The starting design is a 64-residue minibinder with no reliably predicted position on its target, an RNA 2',3'-cyclic phosphodiesterase from Bacillota. All structures and binding changes here come from computer modelling rather than measurement.

Target sequence: MKRLFIGISFSTELKDYFKHAQLMVEKYCEVAKYTSYDNFHLTLKFLGMMEEASVNQLIEIINSIDVEKIILMLDHIGFFKKKNRYVIYMGTHPNEALTKVAMDLHDALVEARLVTQEEFIYTPHVTLCRNAKLLVPSVDLSRGIDIQKEMMIDNITLYESTNINGVLTYQPLYIREV

Starting design: MSVFDLPELKSNNQIVFYIEDSFDDISNSQYLKIFDFLKENPGAKKVFFDLSVDEILKYIEEHQ

This is the structural model for those sequences.
């Protein structure tokens, strides 16, 4: 069994941008778990625990998706709140082409019986930190940080989420260039 | 007012997303226990949203 997800990997330029934004966010946090530089990604689909025998089928599905070149606008800081803690992420301007890729991927996975058929709502995001305790209301953090960055979608990557020497690590198992 | 001003969870994928981002240190065995329980007990996802990993695992033990 492997813990898997499908997402977008980033260039060094983009990772530097996310790291800079993360350092700005850190000023508003009492405590958080910050995404490591090498772990920055944009998720397309969480798979959870998958049998190793499914990896080849997942690769075939990733290769089957029609992906045109897509330009995203990263344009805000967003939040998921759970109790008194936050997941803080960089969000995007709505992009129908990216949403279509995520939906087509979901539909192919359902057809292959690898995920259940249910309503799928896709919110593209790049997690900057999690379990964050804020020093200020979240609206003050988002107002204090201006985000405006274009990025190109140029890959679809199958990741394993694993722990290497006590460090959460997202290992690319397969990269489709697009 | 509310501790839970978060949107309603709409799918198992959203539950997995919140678990991955909130409980990244859990073992694969613990993750599998939780995910298998949710697959067989989809109504539990609302309960699990508010629980820690330890509370979730205890809930599963008490309901098996």
């Amino acid at each position: 069994m492997k813990r898997l997800f499908i997402g977008i990997s980033f260039s060094t330029e983009l990772k530097d941008y996310f790291k800079h934004a993360q350092l700005m966010v850190e000023k508003y946090c009492e405590v958080a778990k910050y995404t490591s530089y090498d772990n920055f990604h944009l998720t397309l689909k969480f798979l959870g625990m998958m049998e190793e025998a499914s990896v080849n089928q997942l690769i075939e599905i990733i290769n089957s998706i029609d992906v045109e070149k897509i330009i995203l606008m990263l344009d805000h800081i967003g939040f998921f709140k759970k109790k008194n803690r936050y997941v803080i992420y960089m969000g995007t301007h709505p992009n129908e082409a990216l949403t279509k890729v995520a939906m087509d991927l979901h539909d192919a996975l359902v057809e292959a019986r690898l995920v259940t058929q249910e309503e799928f709502i896709y919110t593209p995001h790049v997690t900057l930190c999690r379990n964050a305790k804020l020093l200020v209301p979240s609206v003050d953090l988002s107002r204090g940080i201006d985000i405006q960055k274009e990025m190109m979608i140029d890959n679809i990557t199958l990741y394993e989420s694993t722990n290497i020497n006590g460090v959460l690590t997202y290992q690319p198992l397969y990269i489709r260039e697009v | 007012m509310s501790v839970f001003d978060l949107p309603e969870l709409k799918s198992n994928n959203q539950i997995v997303f919140y678990i991955e981002d909130s409980f990244d240190d859990i073992s694969n065995s613990q993750y599998l226990k939780i995910f298998d329980f949710l697959k067989e007990n989809p109504g539990a996802k609302k309960v699990f949203f508010d629980l820690s990993v330890d509370e979730i695992l205890k809930y599963i033990e008490e309901h098996q």

Each trial makes one swap in the template, meaning the best binder design so far.

## Trial 1: D21E

Binder Asp21, in helix 1, has no contacts that can be assigned, since the starting pose is uncertain. The D21E form is predicted to perform far better against the target and becomes the template.

Glu21 lies against target Val87, hydrogen bonds to His125 and Thr127, and forms a salt bridge with Arg130. The charge is unchanged, so the likely benefit is reach: an extra methylene may let the side chain fill this partly polar, partly hydrophobic site.

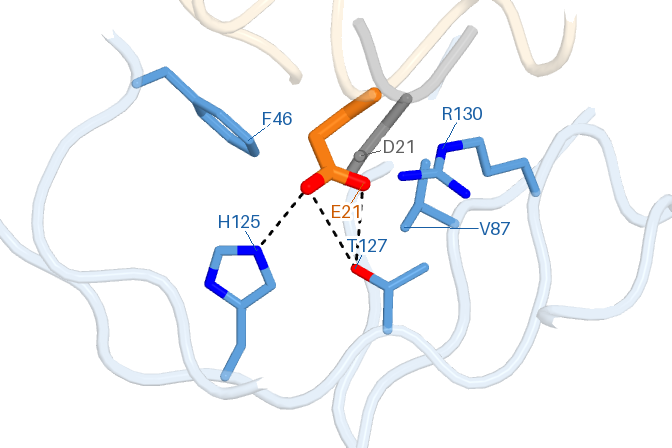
D21E, with the old side chain in gray, the new one in orange, and target Phe46, Val87, His125, Thr127 and Arg130 in blue. In every panel, a dashed line is a polar contact in that particular model; the text goes by what most predictions agree on, which may be fewer bonds.

## Trial 2: D24P

Binder Asp24, in the loop after helix 1, rests against target Lys33. By prediction, D24P is likely an improvement, and it is carried forward.

Pro24 sits against target Arg130 and Leu168, and its backbone hydrogen bonds to Arg3. Proline restricts the backbone, so it may hold the loop in a suitable shape while offering a compact nonpolar surface.

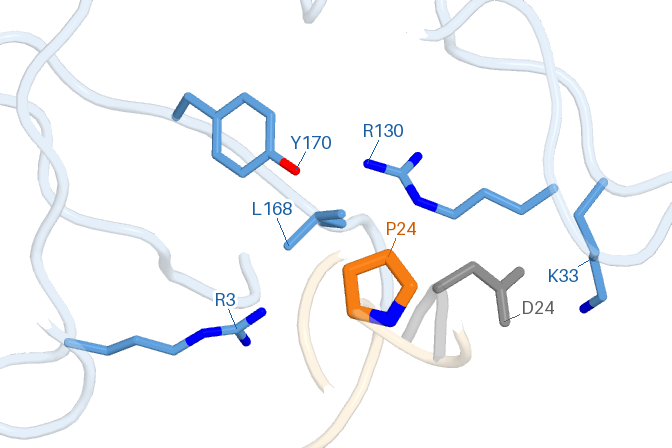
D24P with target Arg3, Lys33, Arg130, Leu168 and Tyr170.

## Trial 3: Y31W

Binder Tyr31, in helix 2, lies across target Arg3, Gly48 and Met49. When you put Y31W into the binder, predicted affinity holds, so the template keeps tyrosine.

Tryptophan covers the same residues, and binder Glu21 picks up a contact with target Phe46. The smaller aromatic ring seems sufficient for this patch.

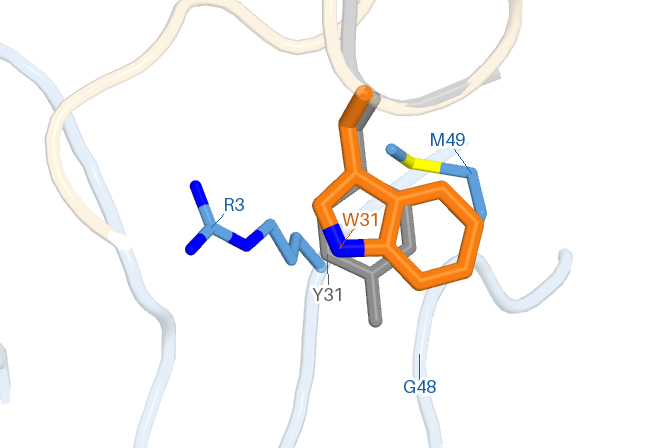
Y31W with target Arg3, Gly48 and Met49.

## Trial 4: S2D

Ser2, in the binder's N-terminal loop, hydrogen bonds to target His76 and pairs backbone to backbone with Phe79. Set against the template, the S2D variant is about equal in computed binding and is not kept.

Asp2 preserves both bonds and leans on His76, while binder Met1 gains a contact with target Ser142. Either small polar side chain can apparently do this job.

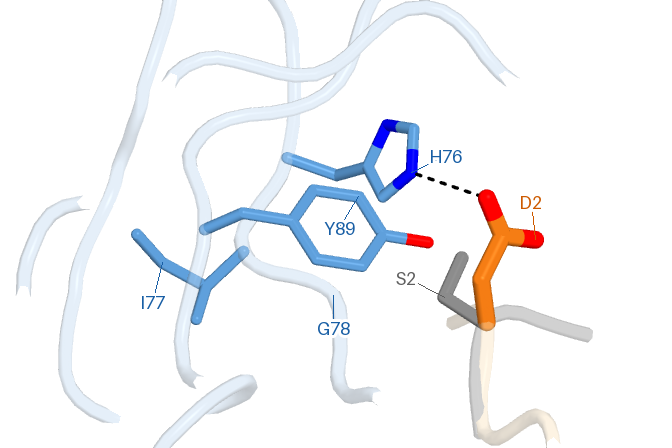
S2D with target His76, Ile77, Gly78 and Tyr89.

## Trial 5: P24R

Binder Pro24 touches target Arg130 and Leu168 and bonds to Arg3 through its backbone. The P24R variant is predicted to associate with the target far less readily than the template, so proline stays.

Arg24 retains only the Leu168 contact. Removing the ring probably loosens the loop, and a positive charge may be unwelcome near target Arg3 and Arg130.

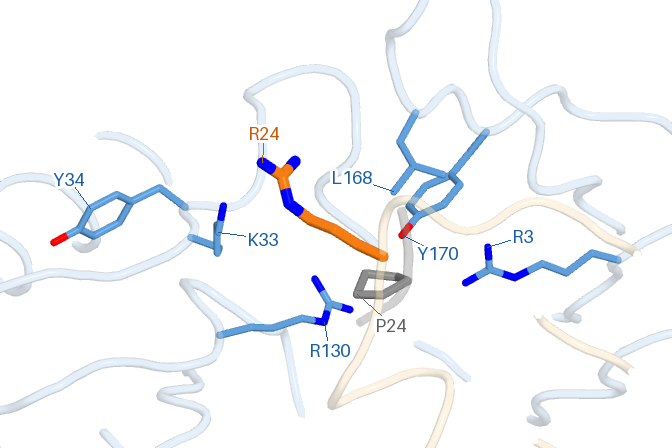
P24R with target Arg3, Lys33, Arg130 and Leu168.

## Trial 6: N28W

Binder Asn28, in helix 2, rests on target Met49. N28W leaves the binder's modelled hold on the target far looser and is dropped.

Trp28 still touches Met49, and binder Glu21 gains a contact with target Phe46, so the contacts do not explain the loss. The indole may simply be too bulky here.

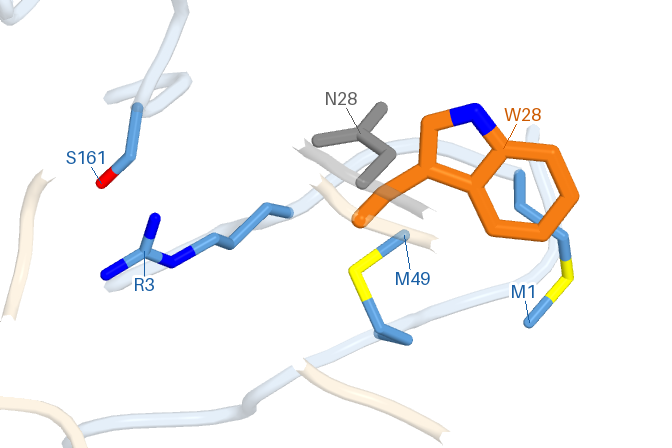
N28W with target Met1, Arg3, Met49 and Ser161.

## Trial 7: D5S

Asp5, in the binder's N-terminal loop, only grazes target Lys81. The D5S form is predicted to perform on a par with the template, which is unchanged.

Serine brushes Lys81 just as lightly, suggesting that the aspartate's charge contributes little despite the nearby lysine.

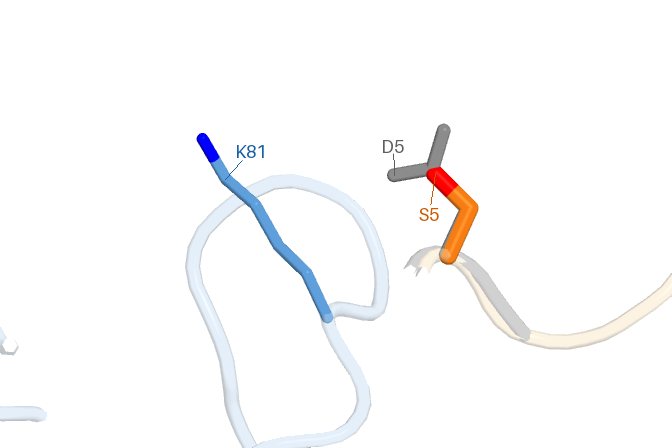
D5S with target Lys81.

## Trial 8: F49Y

Binder Phe49, in helix 3, lies against target Lys82 and Lys83. F49Y is computed to be a likely wash, and phenylalanine stays.

Tyr49 meets the same lysines with no new hydrogen bond. The ring common to both residues probably supplies the useful contact.

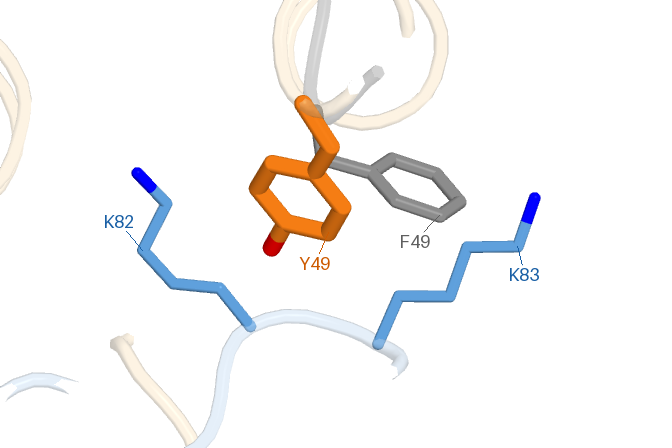
F49Y with target Lys82 and Lys83.

## Trial 9: P24K

Lysine replaces binder Pro24, the loop residue that contacts target Arg3, Arg130 and Leu168. With P24K in the binder, predicted affinity falls, and the template keeps proline.

Lys24 gives up those partners and lies against target Lys33 and Tyr34. A new hydrogen bond from binder Asp25 to the backbone of target Leu168 does not make up the difference. As with arginine, a flexible, positive residue seems a poor substitute for the ring.

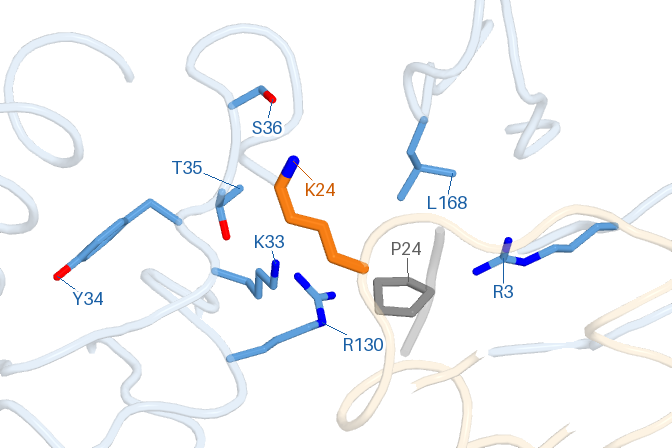
P24K with target Arg3, Lys33, Tyr34, Arg130 and Leu168.

## Trial 10: L6W

Leu6, in the binder's N-terminal loop, touches target Phe80 and Lys82 and shares a backbone hydrogen bond with Lys81. Compared with the template, the L6W variant has much the same predicted binding and is set aside.

Trp6 keeps those partners and also reaches target Val87. Elsewhere, binder Ser22 gains a hydrogen bond to target Lys82, while binder Phe49 loses touch with target Lys83. The gains and the loss may cancel.

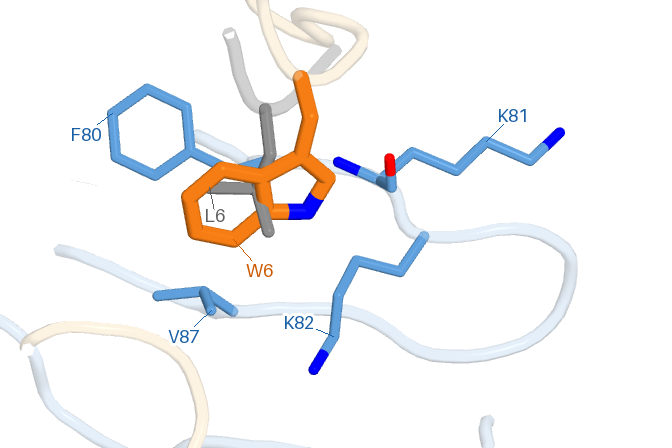
L6W with target Phe80, Lys81, Lys82 and Val87.

## Trial 11: E21L

Binder Glu21 touches target Val87, hydrogen bonds to His125 and Thr127, and pairs with the charge of Arg130. The E21L variant is expected to associate about as readily as the template, so glutamate stays.

Leu21 loses the polar side-chain bonds but nestles against target Phe80 and Val87, and its backbone hydrogen bonds to Arg130. The salt bridge therefore looks replaceable: hydrophobic contact appears to serve this site about equally well.

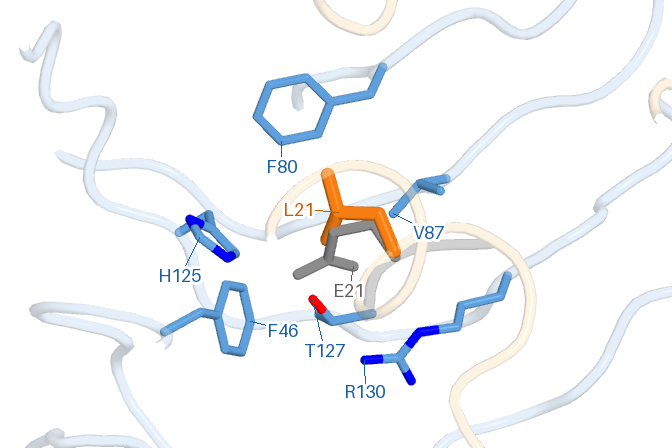
E21L with target Phe80, Val87, His125, Thr127 and Arg130.

## Trial 12: L32F

Binder Leu32, in helix 2, sits against target Met49. L32F leaves the predicted hold on the target about as it was and is not adopted.

Phe32 touches target Met1 as well as Met49, and binder Glu21 gains a contact with target Phe46. Met1 is at the end of the target chain, where extra contact may be worth little.

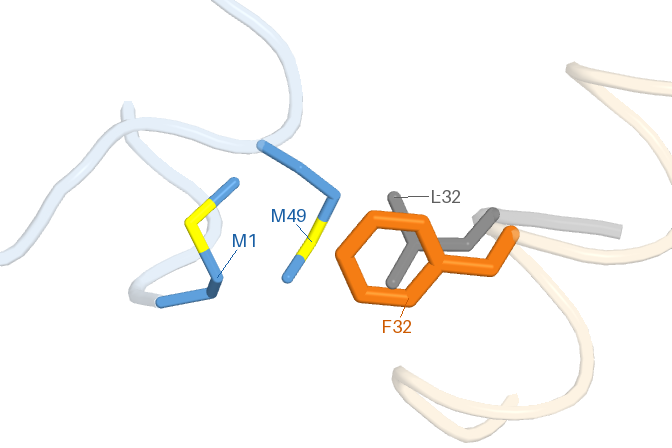
L32F with target Met1 and Met49.

## Trial 13: N13D

Binder Asn13, in helix 1, hydrogen bonds to target Lys45 and lies against Glu118, bonding to it through both side chain and backbone. In the model, the N13D form performs about as well as the template, which keeps asparagine.

Asp13 forms a salt bridge with Lys45 and retains the backbone bond, but brings its negative charge close to Glu118. Attraction and repulsion plausibly offset each other. Binder Met1 also gains a contact with target Phe79.

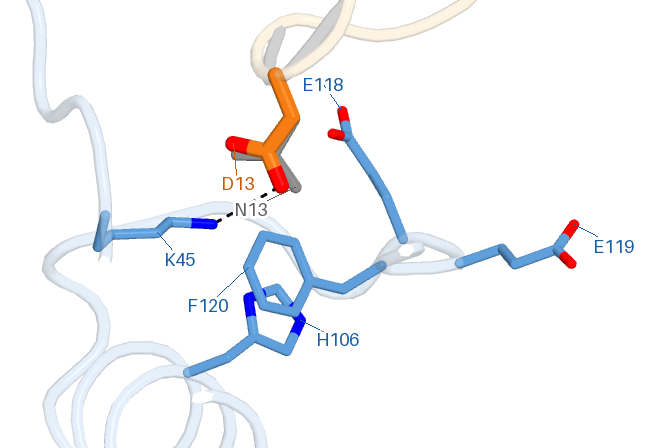
N13D with target Lys45, His106, Glu118 and Phe120.

## Trial 14: N12Y

Binder Asn12, in helix 1, hydrogen bonds to target Glu118 through its backbone. N12Y is a likely improvement in predicted binding and joins the template.

Tyr12 lies against target Leu47 and hydrogen bonds to its backbone. The binder's N-terminal loop also shifts: Ser2, Val3 and Phe4 let go of target Phe79, while Ser2 meets target Phe80 and Phe4 meets target Lys82 and Val87. Tyrosine probably helps by reaching the Leu47 strand with both a ring and a polar tip, though the loop's rearrangement may contribute.

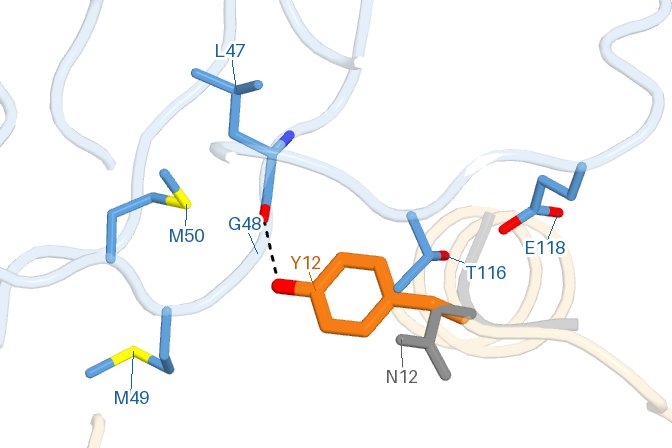
N12Y with target Leu47, Gly48, Met49 and Glu118.

## Trial 15: F17I

Binder Phe17, in helix 1, sits among target Phe46, Phe80 and His125. When F17I goes into the binder, computed affinity holds steady, and phenylalanine stays.

Ile17 only skims Phe46. Binder Glu21 gains a contact with target Phe46 and a backbone bond to Arg130. Meanwhile, binder Tyr12 stops resting on target Leu47, and binder Asn13 and Ser22 each lose a hydrogen bond, to target Glu118 and Lys82 respectively. The contacts do not explain why these losses cost so little.

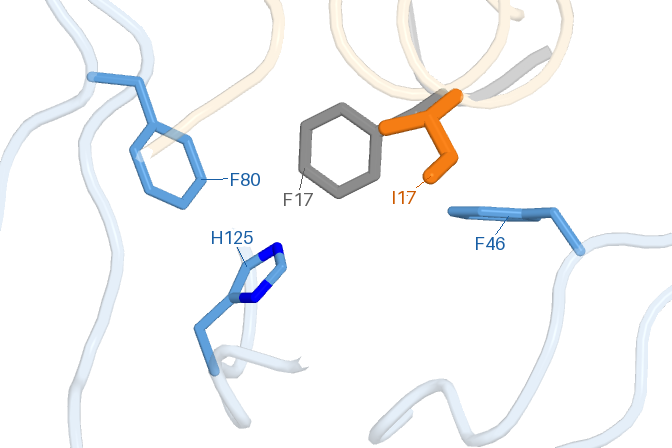
F17I with target Phe46, Phe80 and His125.

## Trial 16: E62K

Binder Glu62, in helix 4, makes no lasting contact with the target. Set beside the template, the E62K variant is essentially indistinguishable in predicted binding and is not kept.

Lys62 also stays clear of the target, which probably explains why reversing the charge has so little effect.

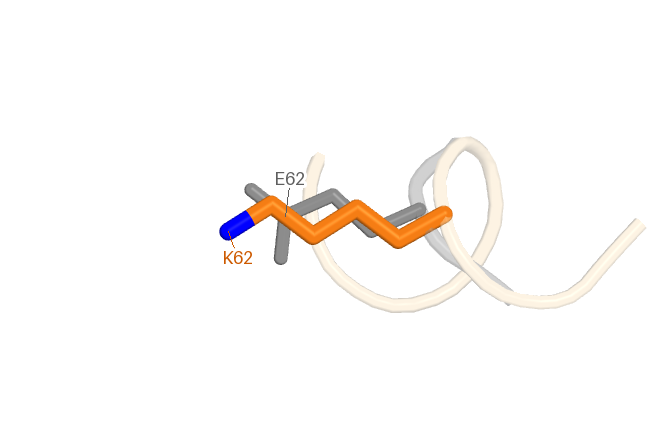
E62K, with no target residue near enough to be drawn.

## Trial 17: N13Q

Binder Asn13 links target Lys45 and Glu118 through hydrogen bonds. The N13Q variant is predicted to associate about as readily as the template, so asparagine stays.

Gln13 touches both residues and keeps the bond to Lys45 and the backbone bond to Glu118, but loses the side-chain bond to Glu118. The longer amide seems to fit without offering a net gain.

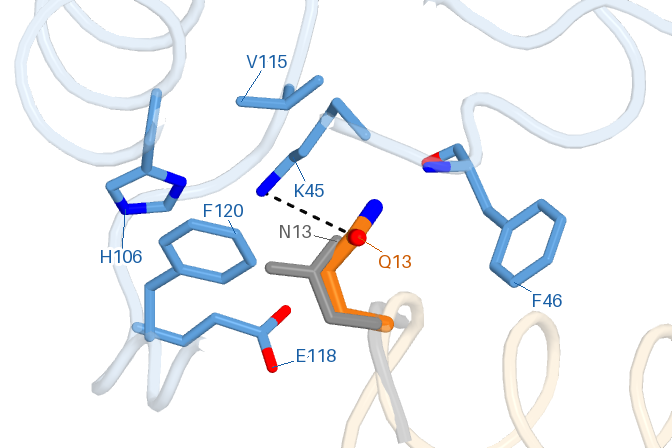
N13Q with target Lys45, Phe46, Glu118 and Phe120.

## The final design

The best design is N12Y/D21E/D24P. It is predicted to bind far better than the starting design, and its interface is modelled with confidence.

Final sequence: MSVFDLPELKSYNQIVFYIEESFPDISNSQYLKIFDFLKENPGAKKVFFDLSVDEILKYIEEHQ

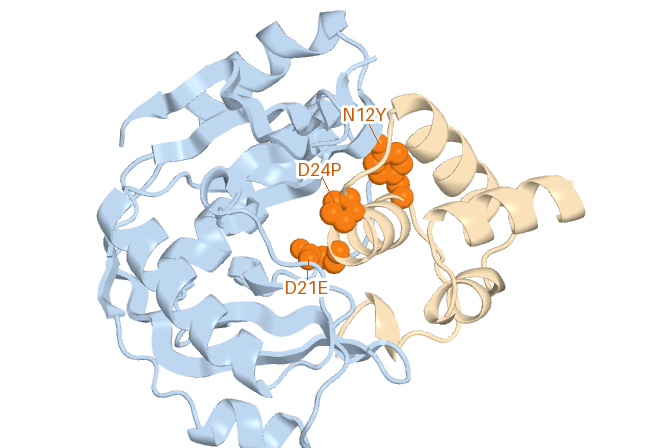
The whole final complex, with the target in pale blue, the binder in pale orange and the N12Y/D21E/D24P side chains as orange spheres.

## What this target wants from a binder

The predictions favor an interface built around binder helix 1. Position 21 needs a side chain that fills the site by target Val87 and Arg130, either glutamate with its polar bonds or leucine with its hydrophobic contact. Position 12 favors tyrosine against target Leu47, and position 13 accepts asparagine, glutamine or aspartate between target Lys45 and Glu118. Binder Val16, Phe17 and Glu20 cover target Phe46, with Glu20 also forming a salt bridge to target Arg3. Of these, only position 17 is varied here, and it tolerates isoleucine.

Beyond that helix, the predictions favor proline at binder position 24, against target Arg130 and Leu168. Helix 2 covers target Met49 with a small residue at 28, an aromatic at 31 and a hydrophobic residue at 32, while an aromatic at binder position 49 meets target Lys82 and Lys83.

Enlarging binder residues 6, 31, 32 or 49, or changing the charge at 2, 5 or 62, brings no clear predicted gain. The choices the predictions argue against are the short aspartate at 21, tryptophan at 28, and giving up proline at 24 for a charged residue, especially arginine.